User: A tryptophan on a β-strand, alongside leucine and valine, marks this site on the ribosomal silencing factor RsfS from the Terrabacteria group. What does a 71-residue minibinder need there?

Target: MTSREKALAIARAAEAKKAADVVILDMEGLTLIADYFVICHGQNPIHVRAIADGVEEDLAEQGQMPSHREGYDAARWVLLDFDDVVLHVFLAAEREYYALERLWGDARRLELESLPGS

Starting binder: MTIEEIEKLIEEGLKNPEFREQYEKILKLPAEEYPRQRKYSLSALLLPRFAKKNGKEKVEEFQKELFKYLQ

Predicted starting complex, target first:
Amino acid sequence: MTSREKALAIARAAEAKKAADVVILDMEGLTLIADYFVICHGQNPIHVRAIADGVEEDLAEQGQMPSHREGYDAARWVLLDFDDVVLHVFLAAEREYYALERLWGDARRLELESLPGS
Amino acid sequence: MTIEEIEKLIEEGLKNPEFREQYEKILKLPAEEYPRQRKYSLSALLLPRFAKKNGKEKVEEFQKELFKYLQ
């Protein structure tokens, strides 16, 4: 699975759990942290955890496990580290407050519609 | 690459009001609970400034030293 295919799979799994405003940032050429960030938000802490759980379960079925999970208990900003792709699941207020997408404003966005499907 | 170079880059960044606001927000994240969120957000602030001053080819080494510093 390429890092681009992994990012799209993560984004689709988040959408399947009704994550809001799912975006993919192409980090290549900007940093060695990851090739892609996937960023979205949930409506409340229960929803945030459900998105994170759903992505983790769906990717596990494809043989992809996160190496790190951080912020899960508080569910204000959950990070799942899939090595070359990092998922960020926020509460809506936290997404606006930290403005991670603005911090990485030089990153190109990848469109979800460009992948034919799994 | 030295701790002094990282600290100088931060000091220069703090002169910008938008950088200062974001830097202060990120530092309030508890490092034990949000280690990667903190590191990745600070990288967003510092890596572009480093690359502009020193060239993109040195970013990998800088990023490794930055992560040691932020530990």

Expert: All structures and binding effects here are computed from a model's assessment of the interface, and none is measured. The binder's third helix lies across target Trp77, Leu79 and Ile33, flanked by its second and fourth helices. Each candidate is compared with the reference, the best design so far.

User: Binder Lys25, in helix 2, rests against target Tyr97 and hydrogen-bonds to its backbone. What is the verdict on K25E?

Expert: Detrimental, by prediction. Glutamate still touches Tyr97 but loses the hydrogen bond, probably because its side chain cannot donate one. Binder Arg36 also loses its salt bridge to target Glu70.

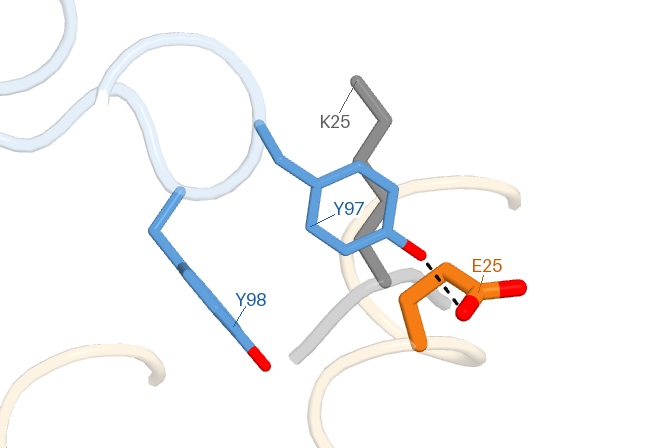
K25E beside target Tyr97 and Tyr98, with the old side chain gray, the new one orange and target residues blue. Dashes in these pictures mark polar contacts in a single prediction; some don't hold up in repeat predictions, and the text doesn't count them.

User: Binder Gln37, in helix 3, hydrogen-bonds to the backbone of target Glu70 and Trp77 and lies against Trp77 and Leu79. Would you expect Q37W to help engagement?

Expert: No, it should hinder it severely. The binder cannot be placed reliably, so there are no new contacts to interpret. The indole may be too bulky here.

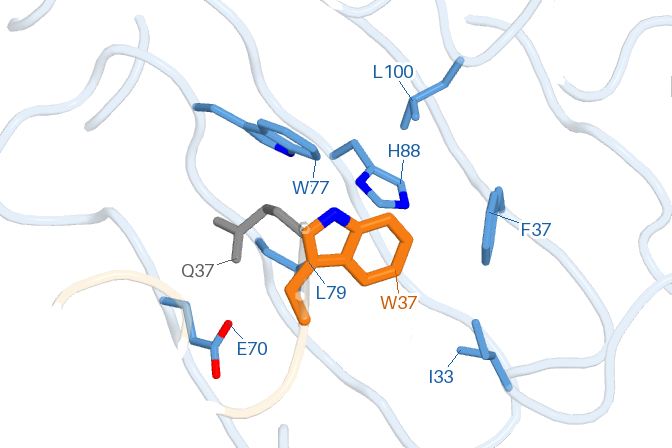
Q37W with target Phe37, Glu70, Trp77 and Leu79.

User: Binder Tyr40, a turn along, covers target Ile33, Phe37, Leu79 and Val86. Does Q37I/Y40T make a better binder?

Expert: No, a far worse one is predicted. Ile37 keeps the packing without glutamine's side-chain hydrogen bonds, and Thr40 reaches only target Ile33. Either loss could be responsible.

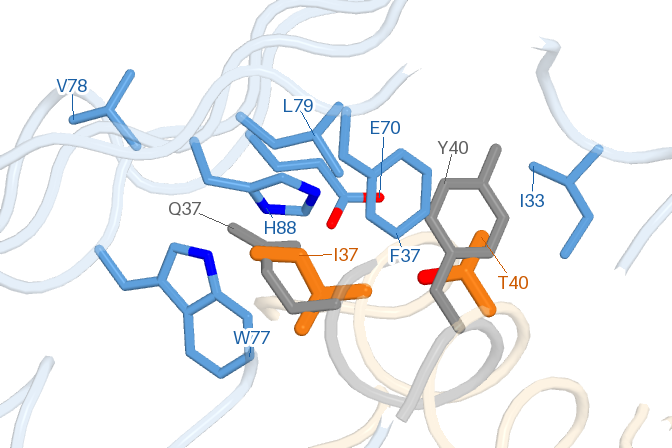
Q37I/Y40T with target Ile33, Phe37, Trp77 and Leu79.

User: What is the verdict on Q37M, replacing that same glutamine alone?

Expert: It is predicted to be detrimental. Methionine extends the packing to target Glu70 and Val78, and its main chain bonds to Glu70, but its side chain cannot replace the amide's hydrogen bonds. Binder Arg36 also loses its polar links to target His68 and Glu70. The extra packing apparently fails to compensate.

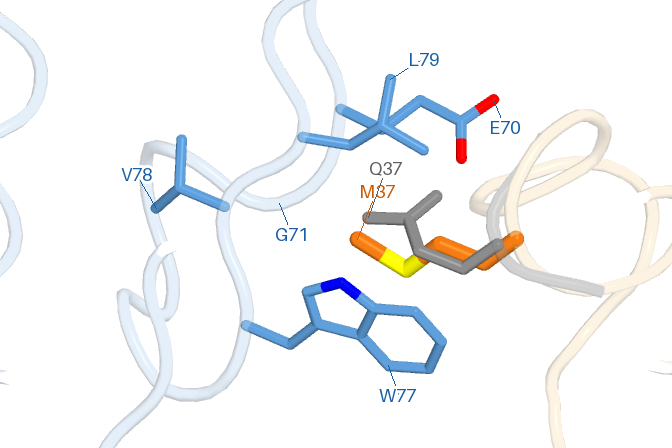
Q37M with target Glu70, Trp77, Val78 and Leu79.

User: Binder Ala44, in helix 3, touches target Leu103 and Trp104. Would you expect Q37W/A44E to help?

Expert: No, it should hinder engagement. The binder shifts, with Trp37 among target Ile33, Phe37, Trp77, Leu79 and His88, and Glu44 hydrogen-bonding to target Thr31 and the Leu32 backbone. The penalty is smaller than for Q37W alone, so Glu44 may steady this altered arrangement.

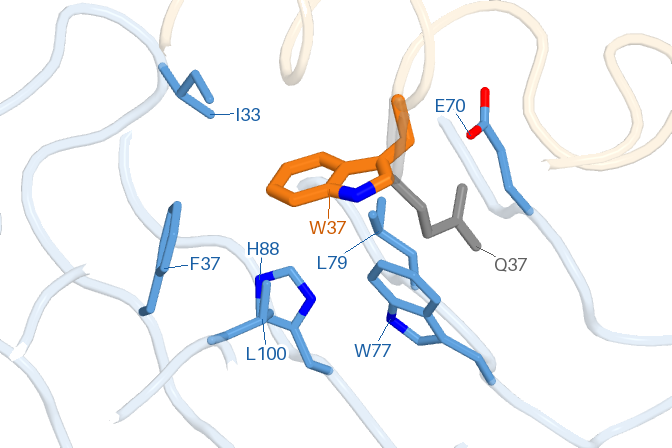
The Q37W change of this pair, with target Ile33, Phe37, Trp77 and His88.

User: Binder Ser43, also in helix 3, sits against target Trp104. Does S43V make a better binder?

Expert: Yes, according to the prediction, and this candidate becomes the reference. Val43 meets target Ile33, and binder Gln63 gains packing against target Thr31. A small hydrophobic side chain probably suits this nonpolar patch better than a hydroxyl.

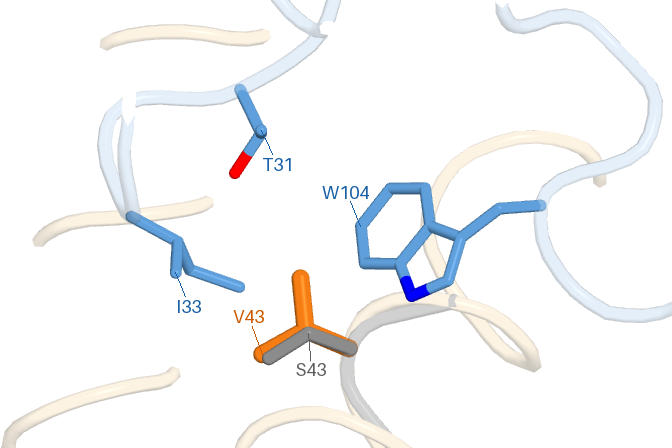
S43V with target Thr31, Ile33 and Trp104.

User: With Val43 in place, binder Gln37 still bonds to the target backbone. What is the verdict on Q37M now?

Expert: Strongly detrimental, as modelled. Methionine again trades side-chain hydrogen bonds for packing, and binder Arg36 loses the same polar links. Val43 does not appear to make the glutamine dispensable.

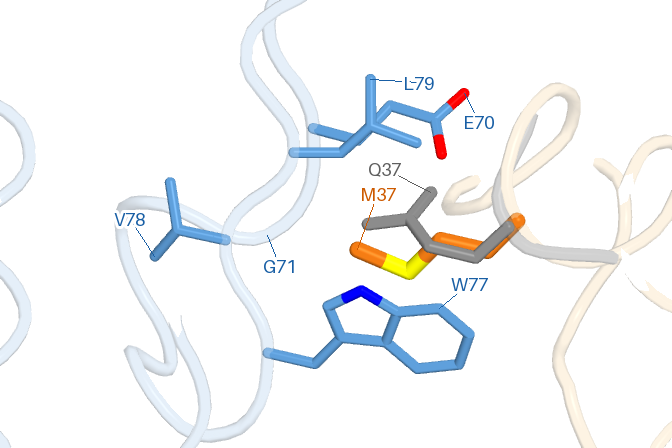
Q37M in the Val43 binder, with target Glu70, Trp77, Val78 and Leu79.

User: Binder Lys64, in helix 4, leans on target Leu32. Would you expect Q37M/K64E to help?

Expert: No, it should hinder engagement greatly. Met37 behaves as before, and Glu64 only grazes Leu32. Since Q37M alone carries a large penalty, the effect of K64E is unclear.

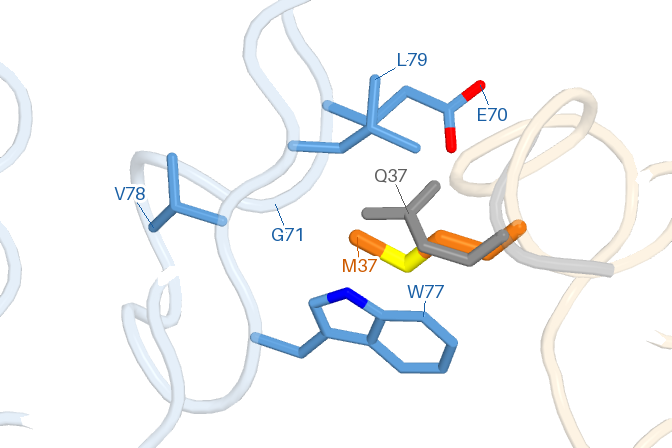
The Q37M change of this pair, with target Glu70, Trp77 and Leu79.

User: Binder Lys25 and Gln37 both hydrogen-bond to target backbone. Does K25F/Q37N make a better binder?

Expert: No, predicted binding is much poorer. Phe25 lies against target Tyr97 and Tyr98 without the backbone bond. Asn37 still hydrogen-bonds to target Glu70 and Trp77, but in a different way, and binder Arg36 loses its links to target His68 and the Glu70 side chain. The shorter amide may fit poorly, though neither change is isolated.

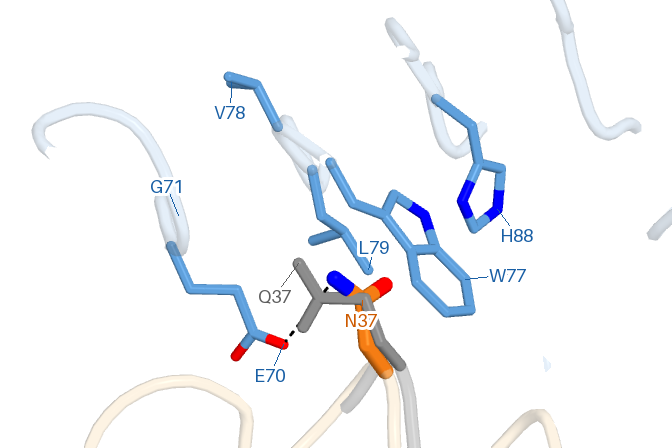
The Q37N change with target Glu70, Trp77 and Leu79.

User: Binder Gln63, in helix 4, touches target Thr31 and Leu32, hydrogen-bonding to the former and to the latter's backbone. Binder Ala44 meets target Leu103 and Trp104. What is the verdict on A44G/Q63E?

Expert: Beneficial, by prediction, so both changes join Val43 in the reference. Glu63 keeps glutamine's contacts, while Gly44 hardly reaches its neighbors. Binder Tyr40 gains a main-chain hydrogen bond to target Trp104, and binder Leu45 regains contact with target Leu103. Removing the methyl may let helix 3 settle closer, but either change could account for the gain.

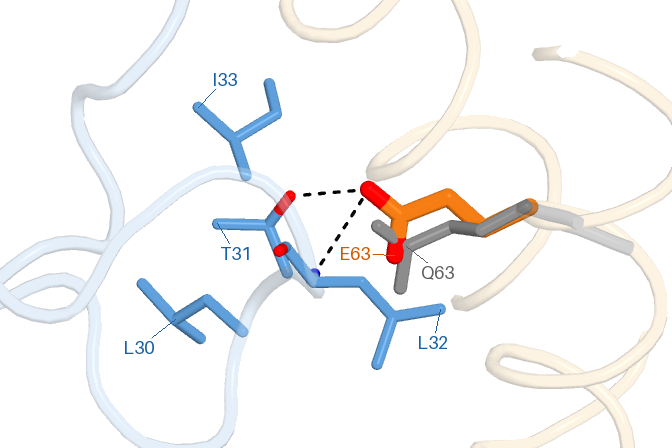
The Q63E change with target Thr31, Leu32 and Ile33.

User: Binder Pro48, in helix 3, only brushes target Leu103 and Asp106, while binder Lys25 holds target Tyr97. Would you expect K25W/P48S to help?

Expert: No, it should be a major hindrance. Trp25 contacts target Tyr97 and Tyr98 without the backbone bond, and Ser48 finds no lasting partner. Binder Gln22 also lets go of target Tyr98 and Leu103. A bulky ring may displace helix 2, although replacing proline could also reshape the binder.

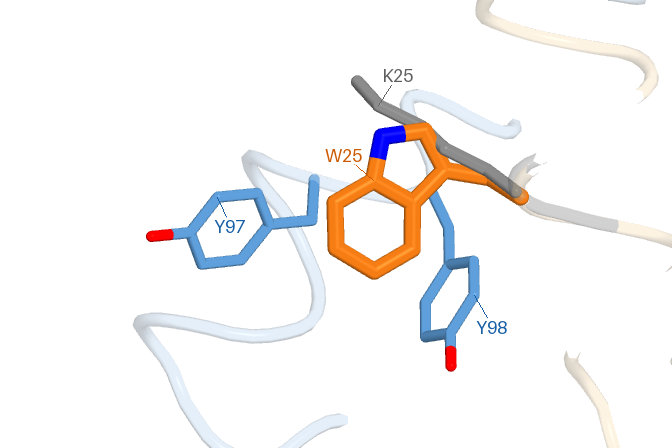
The K25W change with target Tyr97 and Tyr98.

User: That Gln22, in helix 2, bonds to the target's Tyr98 backbone and touches Leu103. Binder Tyr40 covers the hydrophobic patch around target Phe37. Does Q22M/Y40D make a better binder?

Expert: No, a worse one is expected. Met22 keeps only the Leu103 contact, and Asp40 reaches only target Ile33. Putting a short, charged group on a nonpolar surface is a plausible cost, as is the lost hydrogen bond.

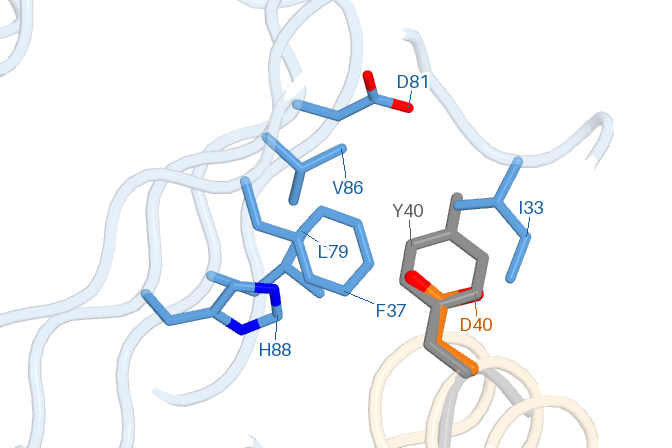
The Y40D change with target Ile33, Phe37, Leu79 and Val86.

User: Binder Glu63 bonds to target Thr31 and Leu32. What is the verdict on replacing it together with Gln22, in Q22M/E63V?

Expert: The prediction is detrimental. Met22 lies against target Tyr98 and Leu103, Val63 scarcely reaches target Thr31 and Ile33, and binder Val43 loses its Ile33 contact. Both changes remove hydrogen bonds at the interface's edges, which may explain the decline.

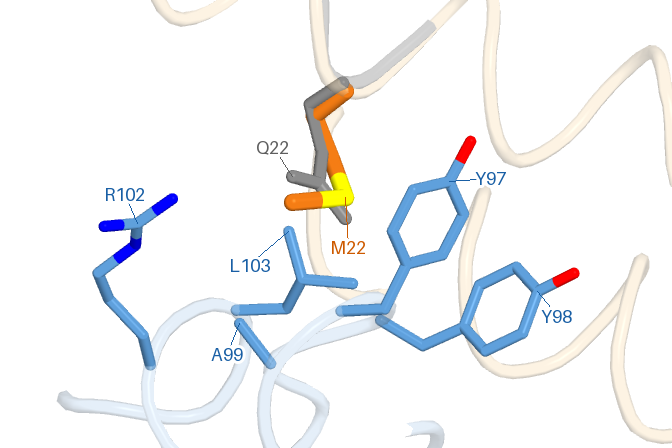
The Q22M change with target Tyr97, Tyr98 and Leu103.

User: Binder Ser41, in helix 3, makes only glancing contact with target Trp77, Leu100 and Leu103. Would you expect S41E to help?

Expert: No, it should hinder engagement. Glu41 fills space against target Trp77, Tyr98 and Leu103, but binder Gln37 loses its bond to the target's Glu70 backbone. Burying an unpaired charge probably costs more than the packing returns.

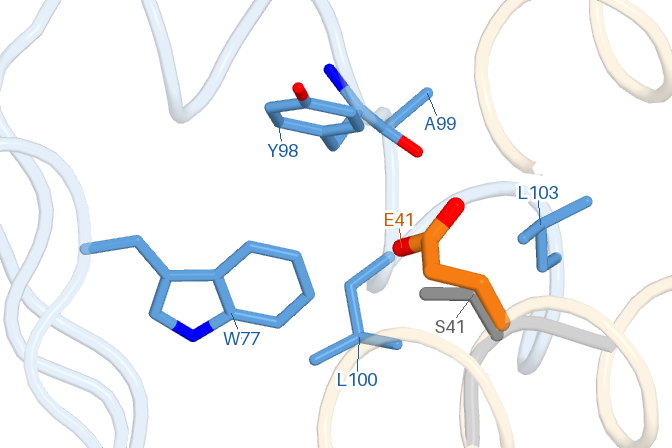
S41E with target Trp77, Tyr98 and Leu103.

User: Binder Arg36, in helix 3, forms salt bridges with target Glu70 and Asp81 and a hydrogen bond with His68. Binder Tyr40 fills the adjacent hydrophobic patch. Does R36E/Y40V make a better binder?

Expert: No, it is modelled as a worse one. Glu36 loses those side-chain links and puts a negative charge near target Glu70. Val40 touches target Ile33, Phe37, Trp77 and His88, but misses Leu79 and Val86. Repulsion and the missing ring could both contribute.

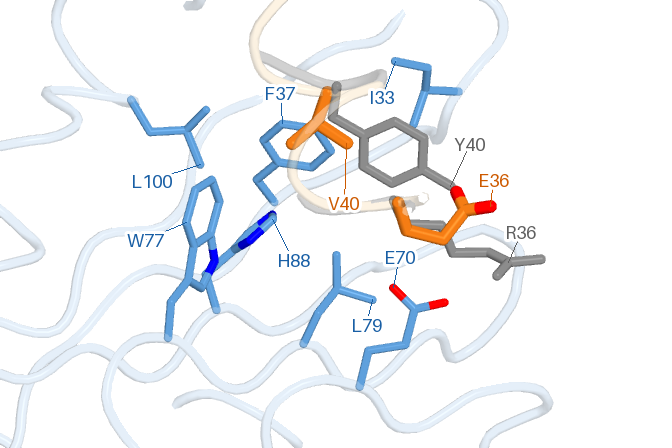
R36E/Y40V with target Ile33, Phe37, Glu70 and Trp77.

User: Binder Pro35, starting helix 3, touches target Glu70, and binder Val59, in helix 4, skims target Leu30. What is the verdict on P35R/V59M?

Expert: Neutral, as computed, so the reference stays. Arg35 bonds to Glu70 through its main chain without forming a salt bridge, and Met59 remains marginal. Neither new side chain seems to find a useful partner.

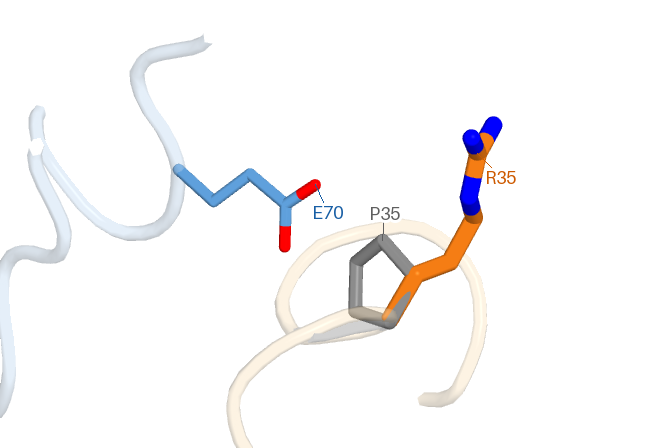
The P35R change with target Glu70.

User: Binder Tyr34, in a loop, rests on target Gly71, close to the backbone bonds made by binder Gln37. Would you expect Y34F/Q37L to help?

Expert: No, it should hinder engagement badly. Phe34 keeps the Gly71 contact, while Leu37 lies against target Trp77 and Leu79 without side-chain hydrogen bonds. Given Q37M, the missing amide is the likelier cause, though this pair does not isolate it.

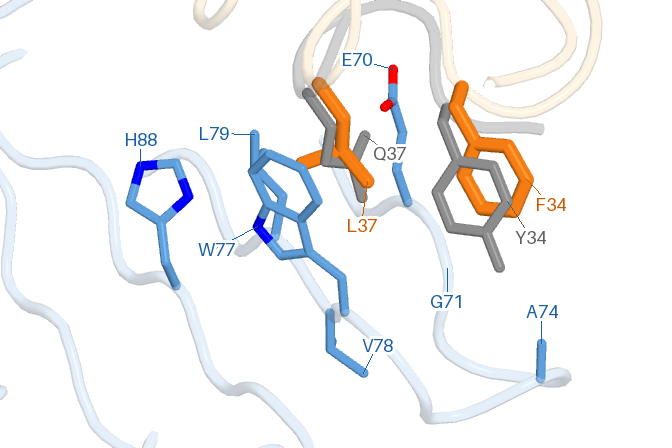
Y34F/Q37L with target Glu70, Gly71, Trp77 and Leu79.

User: Which candidate is best overall?

Expert: The one carrying S43V/A44G/Q63E, with a confidently modelled interface and predicted binding far better than the start's.

Final binder: MTIEEIEKLIEEGLKNPEFREQYEKILKLPAEEYPRQRKYSLVGLLLPRFAKKNGKEKVEEFEKELFKYLQ

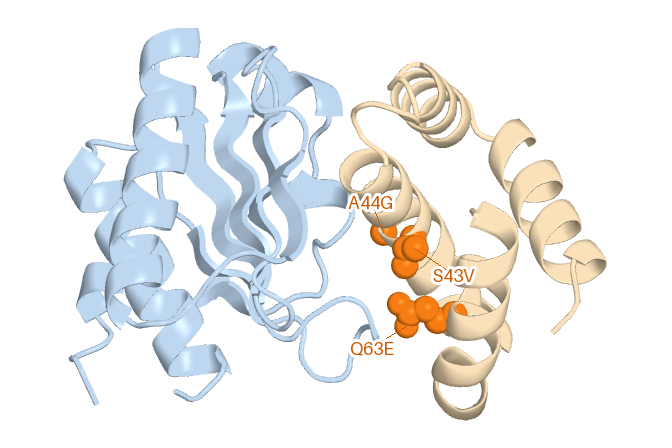
The final complex, with the target pale blue, the binder pale orange and side chains that differ from the start as orange spheres.

User: What does this target want from a binder?

Expert: The predictions favor a helix that combines hydrophobic packing with well-placed hydrogen bonds. The clearest preference is for binder Gln37, whose amide reaches the backbone of target Glu70 and Trp77; every candidate replacing it fares worse. Small, hydrophobic Val43 is favored beside target Ile33 and Trp104.

Paired changes suggest, less firmly, keeping positive Arg36 by target Glu70 and Asp81, and aromatic Tyr40 over target Ile33, Phe37, Leu79 and Val86. At the edges, the predictions favor hydrogen-bonding side chains: binder Gln22 and Lys25 for the backbone of target Tyr98 and Tyr97, and binder Glu63 for target Thr31 and Leu32. Gly44 and Glu63 are supported only as a pair.

The predictions discourage hydrophobic replacements at binder position 37, glutamate at 25 or 41, and probably acidic residues at 36 or 40. Extra packing is a poor trade here when it costs a hydrogen bond to the target's backbone.